Antibody substitutions at the surface of UPF0235 protein GH146_00215

The target was the small UPF0235 protein GH146_00215, and the binder was an antibody Fv. Every structure and binding effect here came from computation, not experiment.

Target sequence: MRLQETAQGVVLDVYVKPNSKEFRLELDEGELVVLCREAPVKGKVNKELLKKFSRLFGRKVELVSGFTSRQKKFLISDIEVDEVNRILASASNTR

Starting antibody: VH: EVQLVESGGGLVQPGGSLRLSCAASGFTSRINYMHWVRQAPGKGLEWVAYIRLSDGSTSYADSVKGRFTISADTSKNTAYLQMNSLRAEDTAVYYCARIESTRSSTSFYWGQGTLVTVSS VL: DIQMTQSPSSLSASVGDRVTITCRASQSIDNMLAWYQQKPGKAPKLLIYSASSLASGVPSRFSGSRSGTDFTLTISSLQPEDFATYYCQQLFQLRFTFGQGTKVEIK

Folding the sequences together gives this model.
Amino acid sequence: MRLQETAQGVVLDVYVKPNSKEFRLELDEGELVVLCREAPVKGKVNKELLKKFSRLFGRKVELVSGFTSRQKKFLISDIEVDEVNRILASASNTR
Amino acid sequence: EVQLVESGGGLVQPGGSLRLSCAASGFTSRINYMHWVRQAPGKGLEWVAYIRLSDGSTSYADSVKGRFTISADTSKNTAYLQMNSLRAEDTAVYYCARIESTRSSTSFYWGQGTLVTVSS
Amino acid sequence: DIQMTQSPSSLSASVGDRVTITCRASQSIDNMLAWYQQKPGKAPKLLIYSASSLASGVPSRFSGSRSGTDFTLTISSLQPEDFATYYCQQLFQLRFTFGQGTKVEIK
Repeated sequence: MRLQETAQGVVLDVYVKPNSKEFRLELDEGELVVLCREAPVKGKVNKELLKKFSRLFGRKVELVSGFTSRQKKFLISDIEVDEVNRILASASNTR
Repeated sequence: EVQLVESGGGLVQPGGSLRLSCAASGFTSRINYMHWVRQAPGKGLEWVAYIRLSDGSTSYADSVKGRFTISADTSKNTAYLQMNSLRAEDTAVYYCARIESTRSSTSFYWGQGTLVTVSS
Repeated sequence: DIQMTQSPSSLSASVGDRVTITCRASQSIDNMLAWYQQKPGKAPKLLIYSASSLASGVPSRFSGSRSGTDFTLTISSLQPEDFATYYCQQLFQLRFTFGQGTKVEIK
């Protein structure tokens, strides 16, 4: 998974699967896959992701690329790479 | 109140050494990077180095690598730039800078600068 | 390293003019670009961050925009206090790079 450390925080690169039965995070060989409940219309997926990621990381989250694409990048402000990795490991589909 | 205060600039001969300090106060951000940026007289801005205060990791511009060392004393909220083997082209105003991102805003803080003159 | 190509290097303008300054990044930097104003003897002052977000206390006549890797700073109606040098800066990497600067002079 590629996390880009920037001067403003960490950029998270995700692949989105819309129209899913539940919201879920999966770590798949260096890629974060996010299952979203919303349909991919009128920015509903983007709003779901922003809400869920802001809650998950406890930080400001911005969509910085991929507004109309399944491949999206989010800036998570005021966070370090190691913390993002810990949160994702805890929140992903683990047993 | 957020402040960055540079000190330690002065006149030094080529081949000499100088140590700059950047004292920081009033910051509340969890991310804590300190940067040095310099500006030669009449010229543009050039990034020099950063240190991440949480783990001490550093990075340098190619123009200073091997000659300059950035360090920090986190108990004093102070970063340092040790400059060795100084050259005439190192003559510049040296700024320390820090970016603080909060939930509501992003702010870029610069000190007022300290002049380093490298001349025979 | 990411190179920032800023243009023009200088311009002359009158109070009230619309001024446009551009920067091009050598690769994608998403929206992670800042614009600064610098007056002689002073540190740079942030105007715009994240390509288009106005910094606190900056007049609304300043605006920023992005098209791919091309970024634009616009001053809609130049004021006497806006005569200064302007720089863009990429923030995508911690190894900052800056445009060469644009000096805005009174005509």

The site comprised the strand and loop from Gln4 to Gly9, nearby strand residues Val11, Val64, Ser65, Lys73, Leu75 and Ser77, and loops at Gly58 to Lys60 and Asp78 to Glu80. Antibody residues are marked HC (heavy chain) or LC (light chain) and numbered sequentially along each chain; unmarked residues are the target's. Each design was built on and compared with the best so far, called the reference.

With histidine in place of HC Arg52 and asparagine in place of LC Phe92, predicted binding was far weaker. The arginine had formed a salt bridge with Glu5 and lain against Glu80, while the phenylalanine had rested on Gln4. No reliable pose emerged. Losing the positive charge or the aromatic surface could have been responsible.

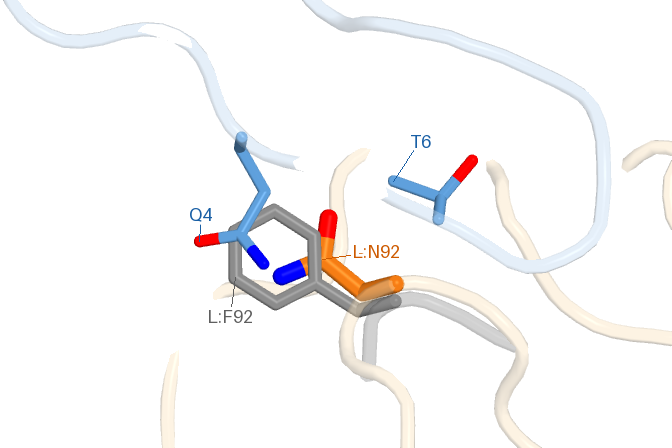
Asparagine (orange, as for all new side chains) in place of LC Phe92 (gray), overlaid on the earlier pose near target Gln4 and Thr6 (blue). The close-ups each come from a single predicted structure, whose polar contacts are dashed; the text counts only contacts that most of the models share.

Aspartate in place of LC Ser50, with tyrosine in place of LC Leu91, was expected to reduce affinity greatly. The serine had hydrogen-bonded to Gln8, and the leucine had touched Ala7. Added charge or bulk may have disturbed this loop, but the complex was too uncertain to tell.

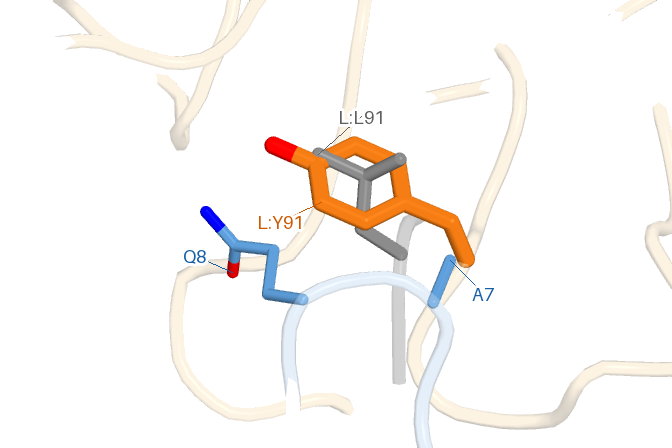
Tyrosine in place of LC Leu91, with Ala7 and Gln8.

Glycine in place of HC Ser29 and glutamate in place of HC Ser101 made binding much less likely, by the model. HC Ser29 had hydrogen-bonded to Asp78, and HC Ser101 had grazed Gln8, Ser77 and Asp78. No dependable pose remained, perhaps because glycine lacks the hydroxyl or because glutamate repelled Asp78.

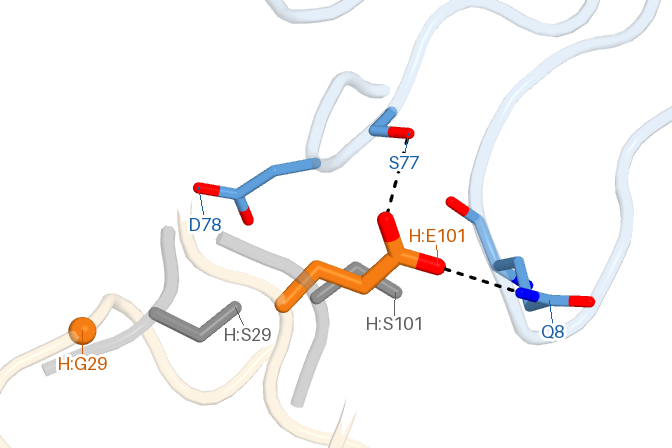
Glycine in place of HC Ser29 and glutamate in place of HC Ser101, with Gln8, Ser77 and Asp78.

Glutamate in place of HC Ser101, now with alanine in place of LC Leu91, also gave far weaker predicted binding. The pose was again unresolved. The repeat cast suspicion on an acid beside Asp78, though alanine also offered less surface to Ala7.

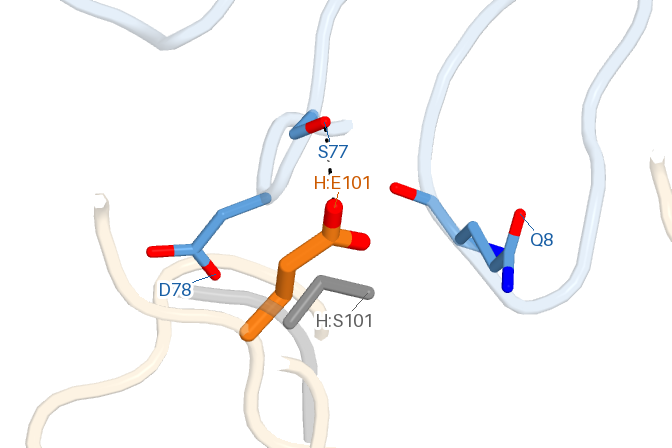
Glutamate in place of HC Ser101, with Gln8, Ser77 and Asp78.

Leucine in place of HC Arg103 left predicted binding essentially unchanged. Both side chains only brushed Lys60, so the charge at this CDR-H3 position apparently mattered little. The reference stayed.

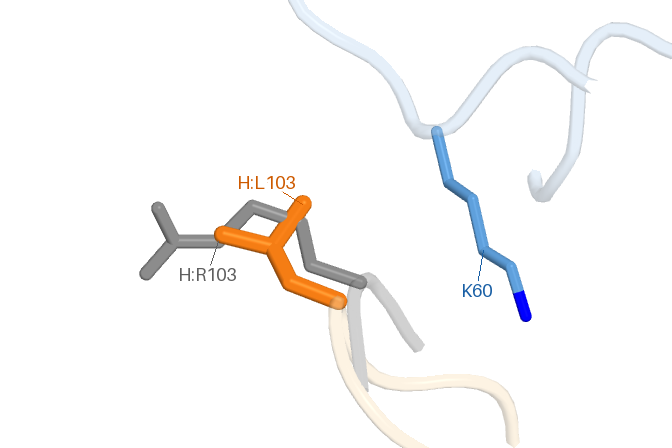
Leucine in place of HC Arg103, with Lys60.

Methionine in place of LC Leu91 was expected to make little difference to affinity. The flexible hydrophobic chain sat on Ala7 as leucine had, and HC Thr106 picked up contact with Gln8. The substitution was not kept.

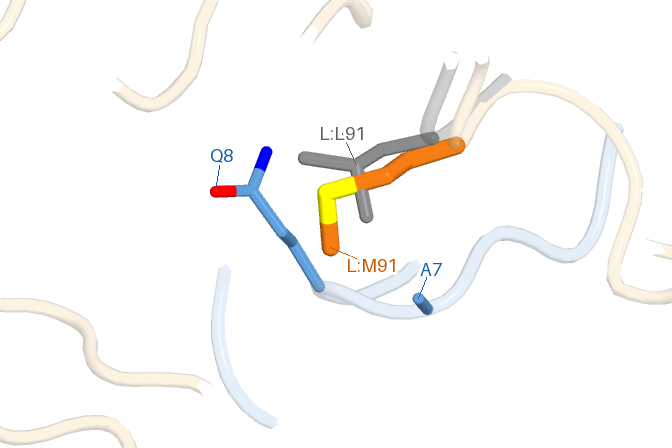
Methionine in place of LC Leu91, with Ala7 and Gln8.

A design with lysine in place of HC Ser29 and glutamate in place of LC Met32 was expected to be a much weaker binder. The serine had bonded to Asp78, and the methionine had covered Thr6 and Leu75. Burying an acid against leucine would plausibly be costly, but no trustworthy pose showed which substitution mattered.

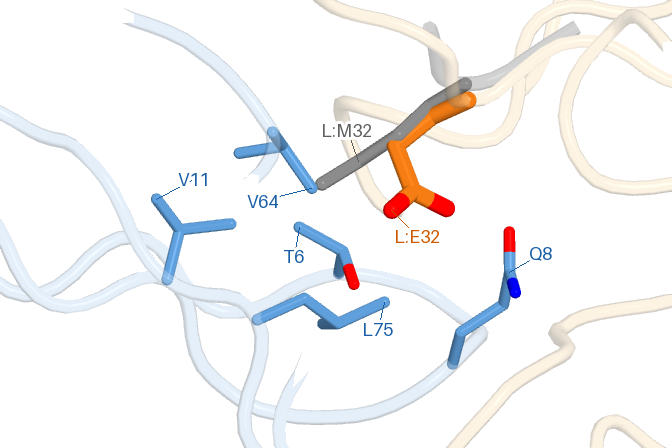
Glutamate in place of LC Met32, overlaid on the earlier pose near Thr6, Gln8, Val11, Val64 and Leu75.

Asparagine in place of LC Leu91 and lysine in place of LC Phe96 sharply reduced predicted binding. Both original CDR-L3 side chains had pressed against Ala7, and the model could not settle on a new pose. Making both polar may have left Ala7's methyl group without a nonpolar partner.

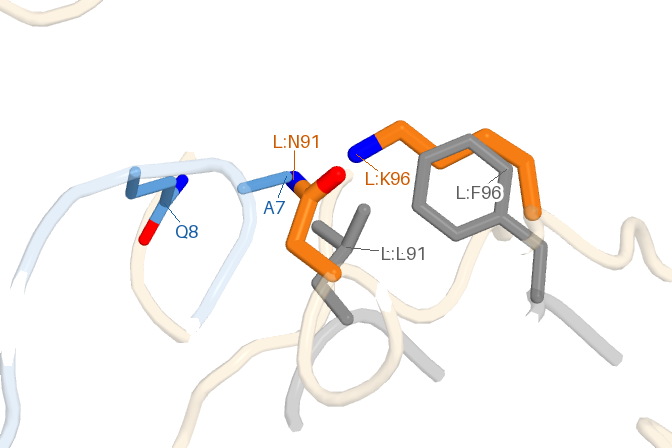
Asparagine in place of LC Leu91 and lysine in place of LC Phe96, with Ala7 and Gln8.

With leucine in place of HC Ile99, predicted binding stayed about level. Isoleucine had skimmed Ala7, whereas leucine leaned on Gln8. HC Phe108 gained contact with Ala7 as LC Phe96 lost it, suggesting an even trade. The starting antibody remained the reference.

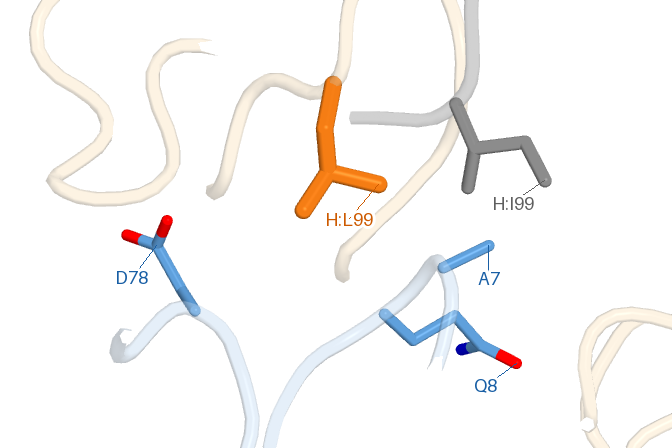
Leucine in place of HC Ile99, with Ala7, Gln8 and Asp78.

Lysine in place of HC Ser54, together with tyrosine in place of HC Ser101, was expected to reduce affinity. Lysine replaced a hydrogen bond to Glu80 with a salt bridge. Tyrosine bonded to the backbone of Ala7 and Gln8 and lay along Gln8, Ser77 and Asp78. These favorable-looking contacts did not explain the decline.

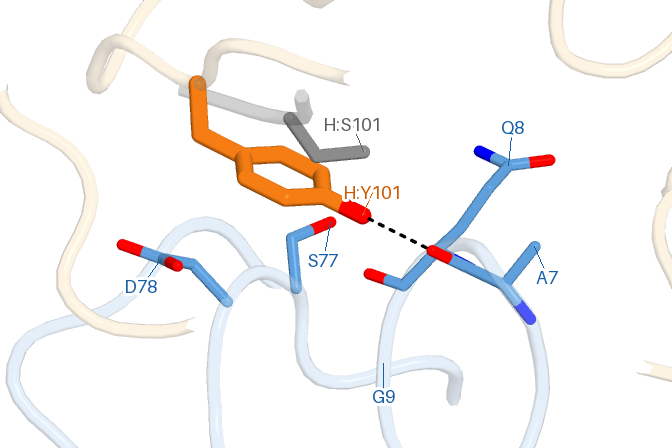
Tyrosine in place of HC Ser101, with Ala7, Gln8, Gly9, Ser77 and Asp78.

Tyrosine in place of LC Asp30 was expected to enhance affinity. The aspartate's salt bridge with Lys73 gave way to a ring spread across Val64, Ser65 and Lys73, and LC Phe92 gained a backbone hydrogen bond with Ala7. Broader coverage probably outweighed the lost charge pair. This became the reference.

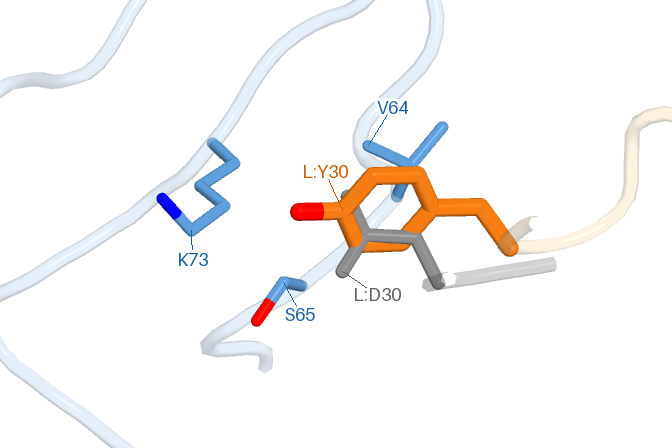
Tyrosine in place of LC Asp30, with Val64, Ser65 and Lys73.

Predicted binding was about the same with lysine in place of HC Arg30. Arginine had bonded to Asp78 through its backbone and formed a salt bridge with Glu83, but sat against the like-charged Arg59. Lysine hardly reached any of them. New hydrogen bonds from HC Asn32 to Asp78 may have compensated, and arginine was retained.

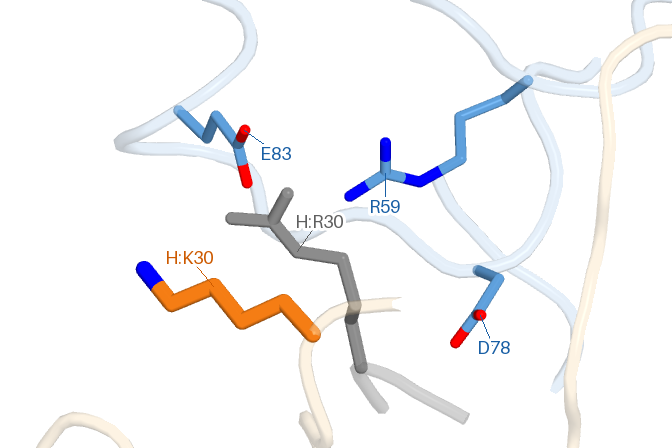
Lysine in place of HC Arg30, with Arg59, Asp78 and Glu83.

Histidine in place of HC Arg103 and methionine in place of LC Leu91 improved predicted binding. Where arginine had only brushed Lys60, histidine lay against Arg59 and hydrogen-bonded to the Gly58 backbone. Methionine kept leucine's backbone bond to Ala7 and contact with Gln8, adding packing against Ala7. Methionine alone had been neutral in the starting antibody, but the changed background left the credit unclear. Both entered the reference.

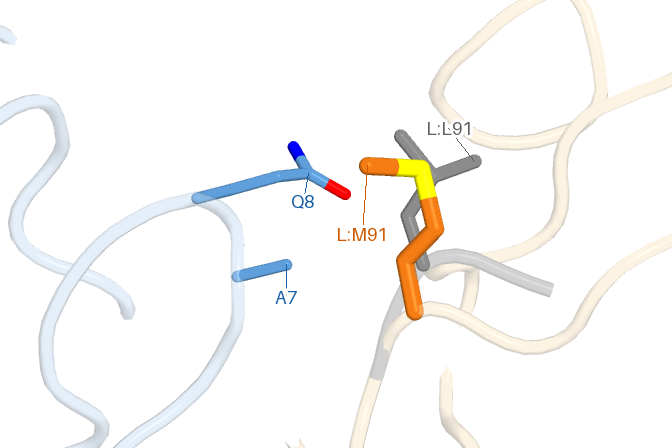
Methionine in place of LC Leu91, with Ala7 and Gln8.

Aspartate in place of HC Ser104 and leucine in place of LC Met32 left predicted binding largely unchanged. HC position 104 had no lasting target contact either way. Leucine still met Thr6 but lost Leu75, so another hydrophobic residue seemed tolerable there. Neither was kept.

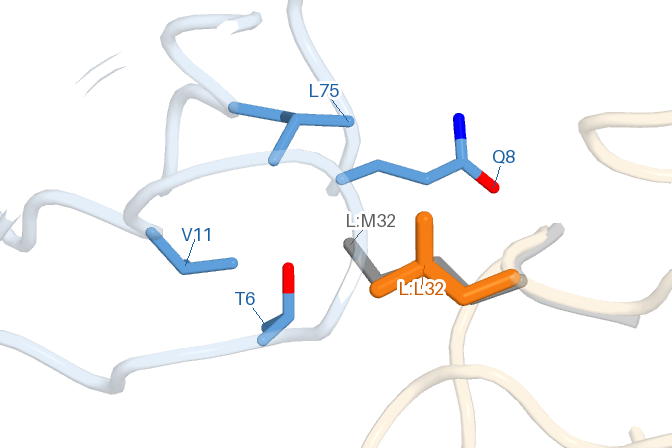
Leucine in place of LC Met32, with Thr6, Gln8, Val11 and Leu75.

Tyrosine in place of LC Ser50 was expected to give a far weaker binder. It gave up serine's hydrogen bond to Gln8, lying against Gln8 and Leu75 and bonding to Ser77 instead, while HC Ile31 lost touch with Ile79. The contacts alone hardly explained so large a drop; this spot may require a small, neutral side chain.

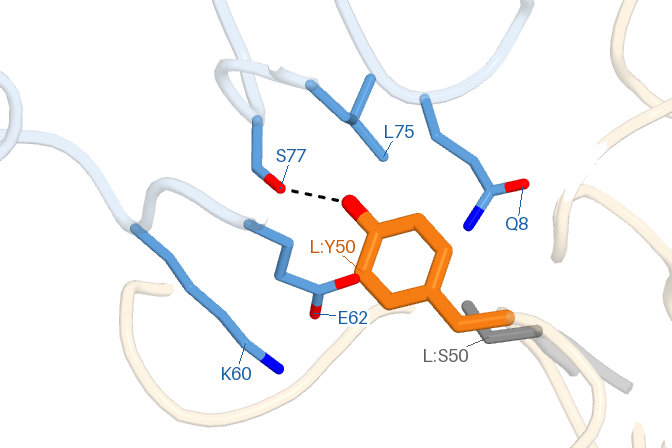
Tyrosine in place of LC Ser50, with Gln8, Lys60, Glu62, Leu75 and Ser77.

With glutamate in place of LC Tyr30 and asparagine in place of LC Met91, predicted binding was stronger. Glutamate kept contact with Val64 and Lys73, hydrogen-bonded to Ser65 and restored the Lys73 salt bridge, plausibly combining reach with charge. Asparagine traded methionine's contacts for a hydrogen bond to Gln8, while HC Tyr33 and HC Ile99 closed on Ala7. Unlike in the earlier asparagine design, LC Phe96 was still present. The pair was carried forward, its separate contributions unknown.

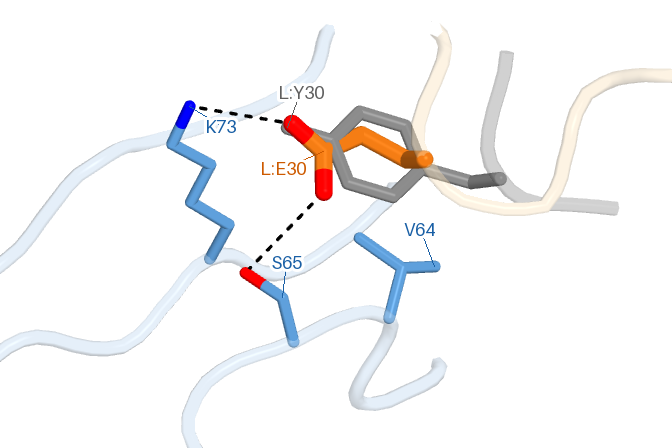
Glutamate in place of LC Tyr30, with Val64, Ser65 and Lys73.

Arginine in place of HC His103, a reversion, had little effect on predicted binding. Histidine now only skirted Arg59 and Lys60, and arginine was similarly peripheral. Histidine stayed, although it appeared dispensable in this background.

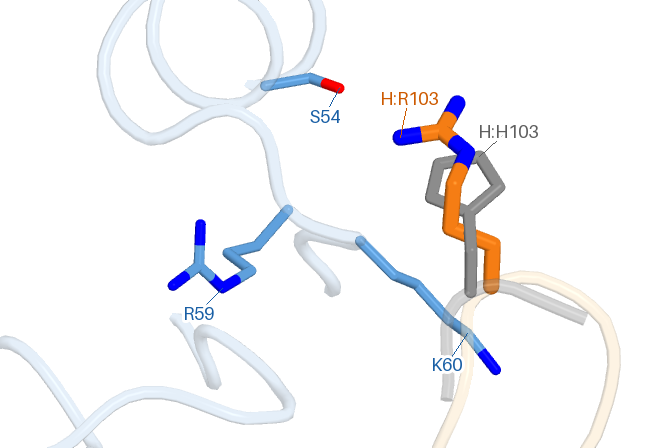
Arginine in place of HC His103, with target Ser54, Arg59 and Lys60.

Leucine in place of HC Ile31 and isoleucine in place of HC Tyr33 reduced predicted binding. Leucine held on to Asp78 and Glu80 but lost Gln8 and Ile79. Isoleucine, lacking tyrosine's ring and hydroxyl, lost the hydrogen bond to Glu5 and the contact with Ala7. Either CDR-H1 change could have contributed, and neither was kept.

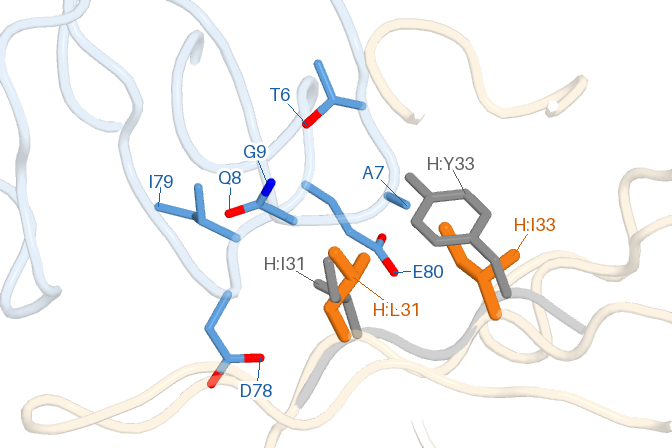
Leucine in place of HC Ile31 and isoleucine in place of HC Tyr33, with Thr6 to Gly9 and Asp78 to Glu80.

The best design differed from the start by HC His103, LC Glu30 and LC Asn91. It was expected to be a much stronger binder, with a confidently modelled interface.

Final antibody: VH: EVQLVESGGGLVQPGGSLRLSCAASGFTSRINYMHWVRQAPGKGLEWVAYIRLSDGSTSYADSVKGRFTISADTSKNTAYLQMNSLRAEDTAVYYCARIESTHSSTSFYWGQGTLVTVSS VL: DIQMTQSPSSLSASVGDRVTITCRASQSIENMLAWYQQKPGKAPKLLIYSASSLASGVPSRFSGSRSGTDFTLTISSLQPEDFATYYCQQNFQLRFTFGQGTKVEIK

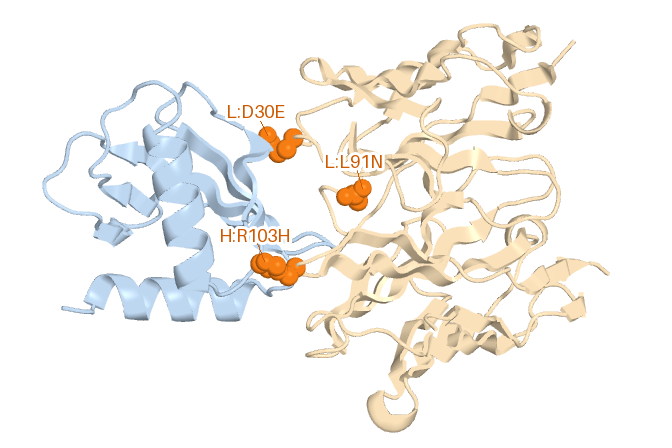
The final complex, with the target pale blue, the antibody pale orange and side chains differing from the start as orange spheres.

Overall, the predictions favored a close fit around Ala7 and Gln8, with hydrophobic or aromatic surfaces from HC Tyr33, HC Ile99, LC Leu94 and LC Phe96, a small serine at LC 50, and asparagine at LC 91 when accompanied by LC Glu30. At LC 30, they favored enough reach to cover Val64, Ser65 and Lys73. Glu5 was served by the charge of HC Arg52 and the hydroxyl of HC Tyr33, and Asp78 to Glu80 by hydrophobic HC Ile31 and polar HC Ser54. LC Phe92 covered Gln4, and a hydrophobic LC 32 covered Thr6.

The clearest thing to avoid was tyrosine at LC 50. Acids at HC 101, LC 32 or LC 50, lysine at LC 96 and removal of HC Arg52 also accompanied large predicted losses, though only in paired substitutions. Extra contacts alone did not guarantee stronger predicted binding.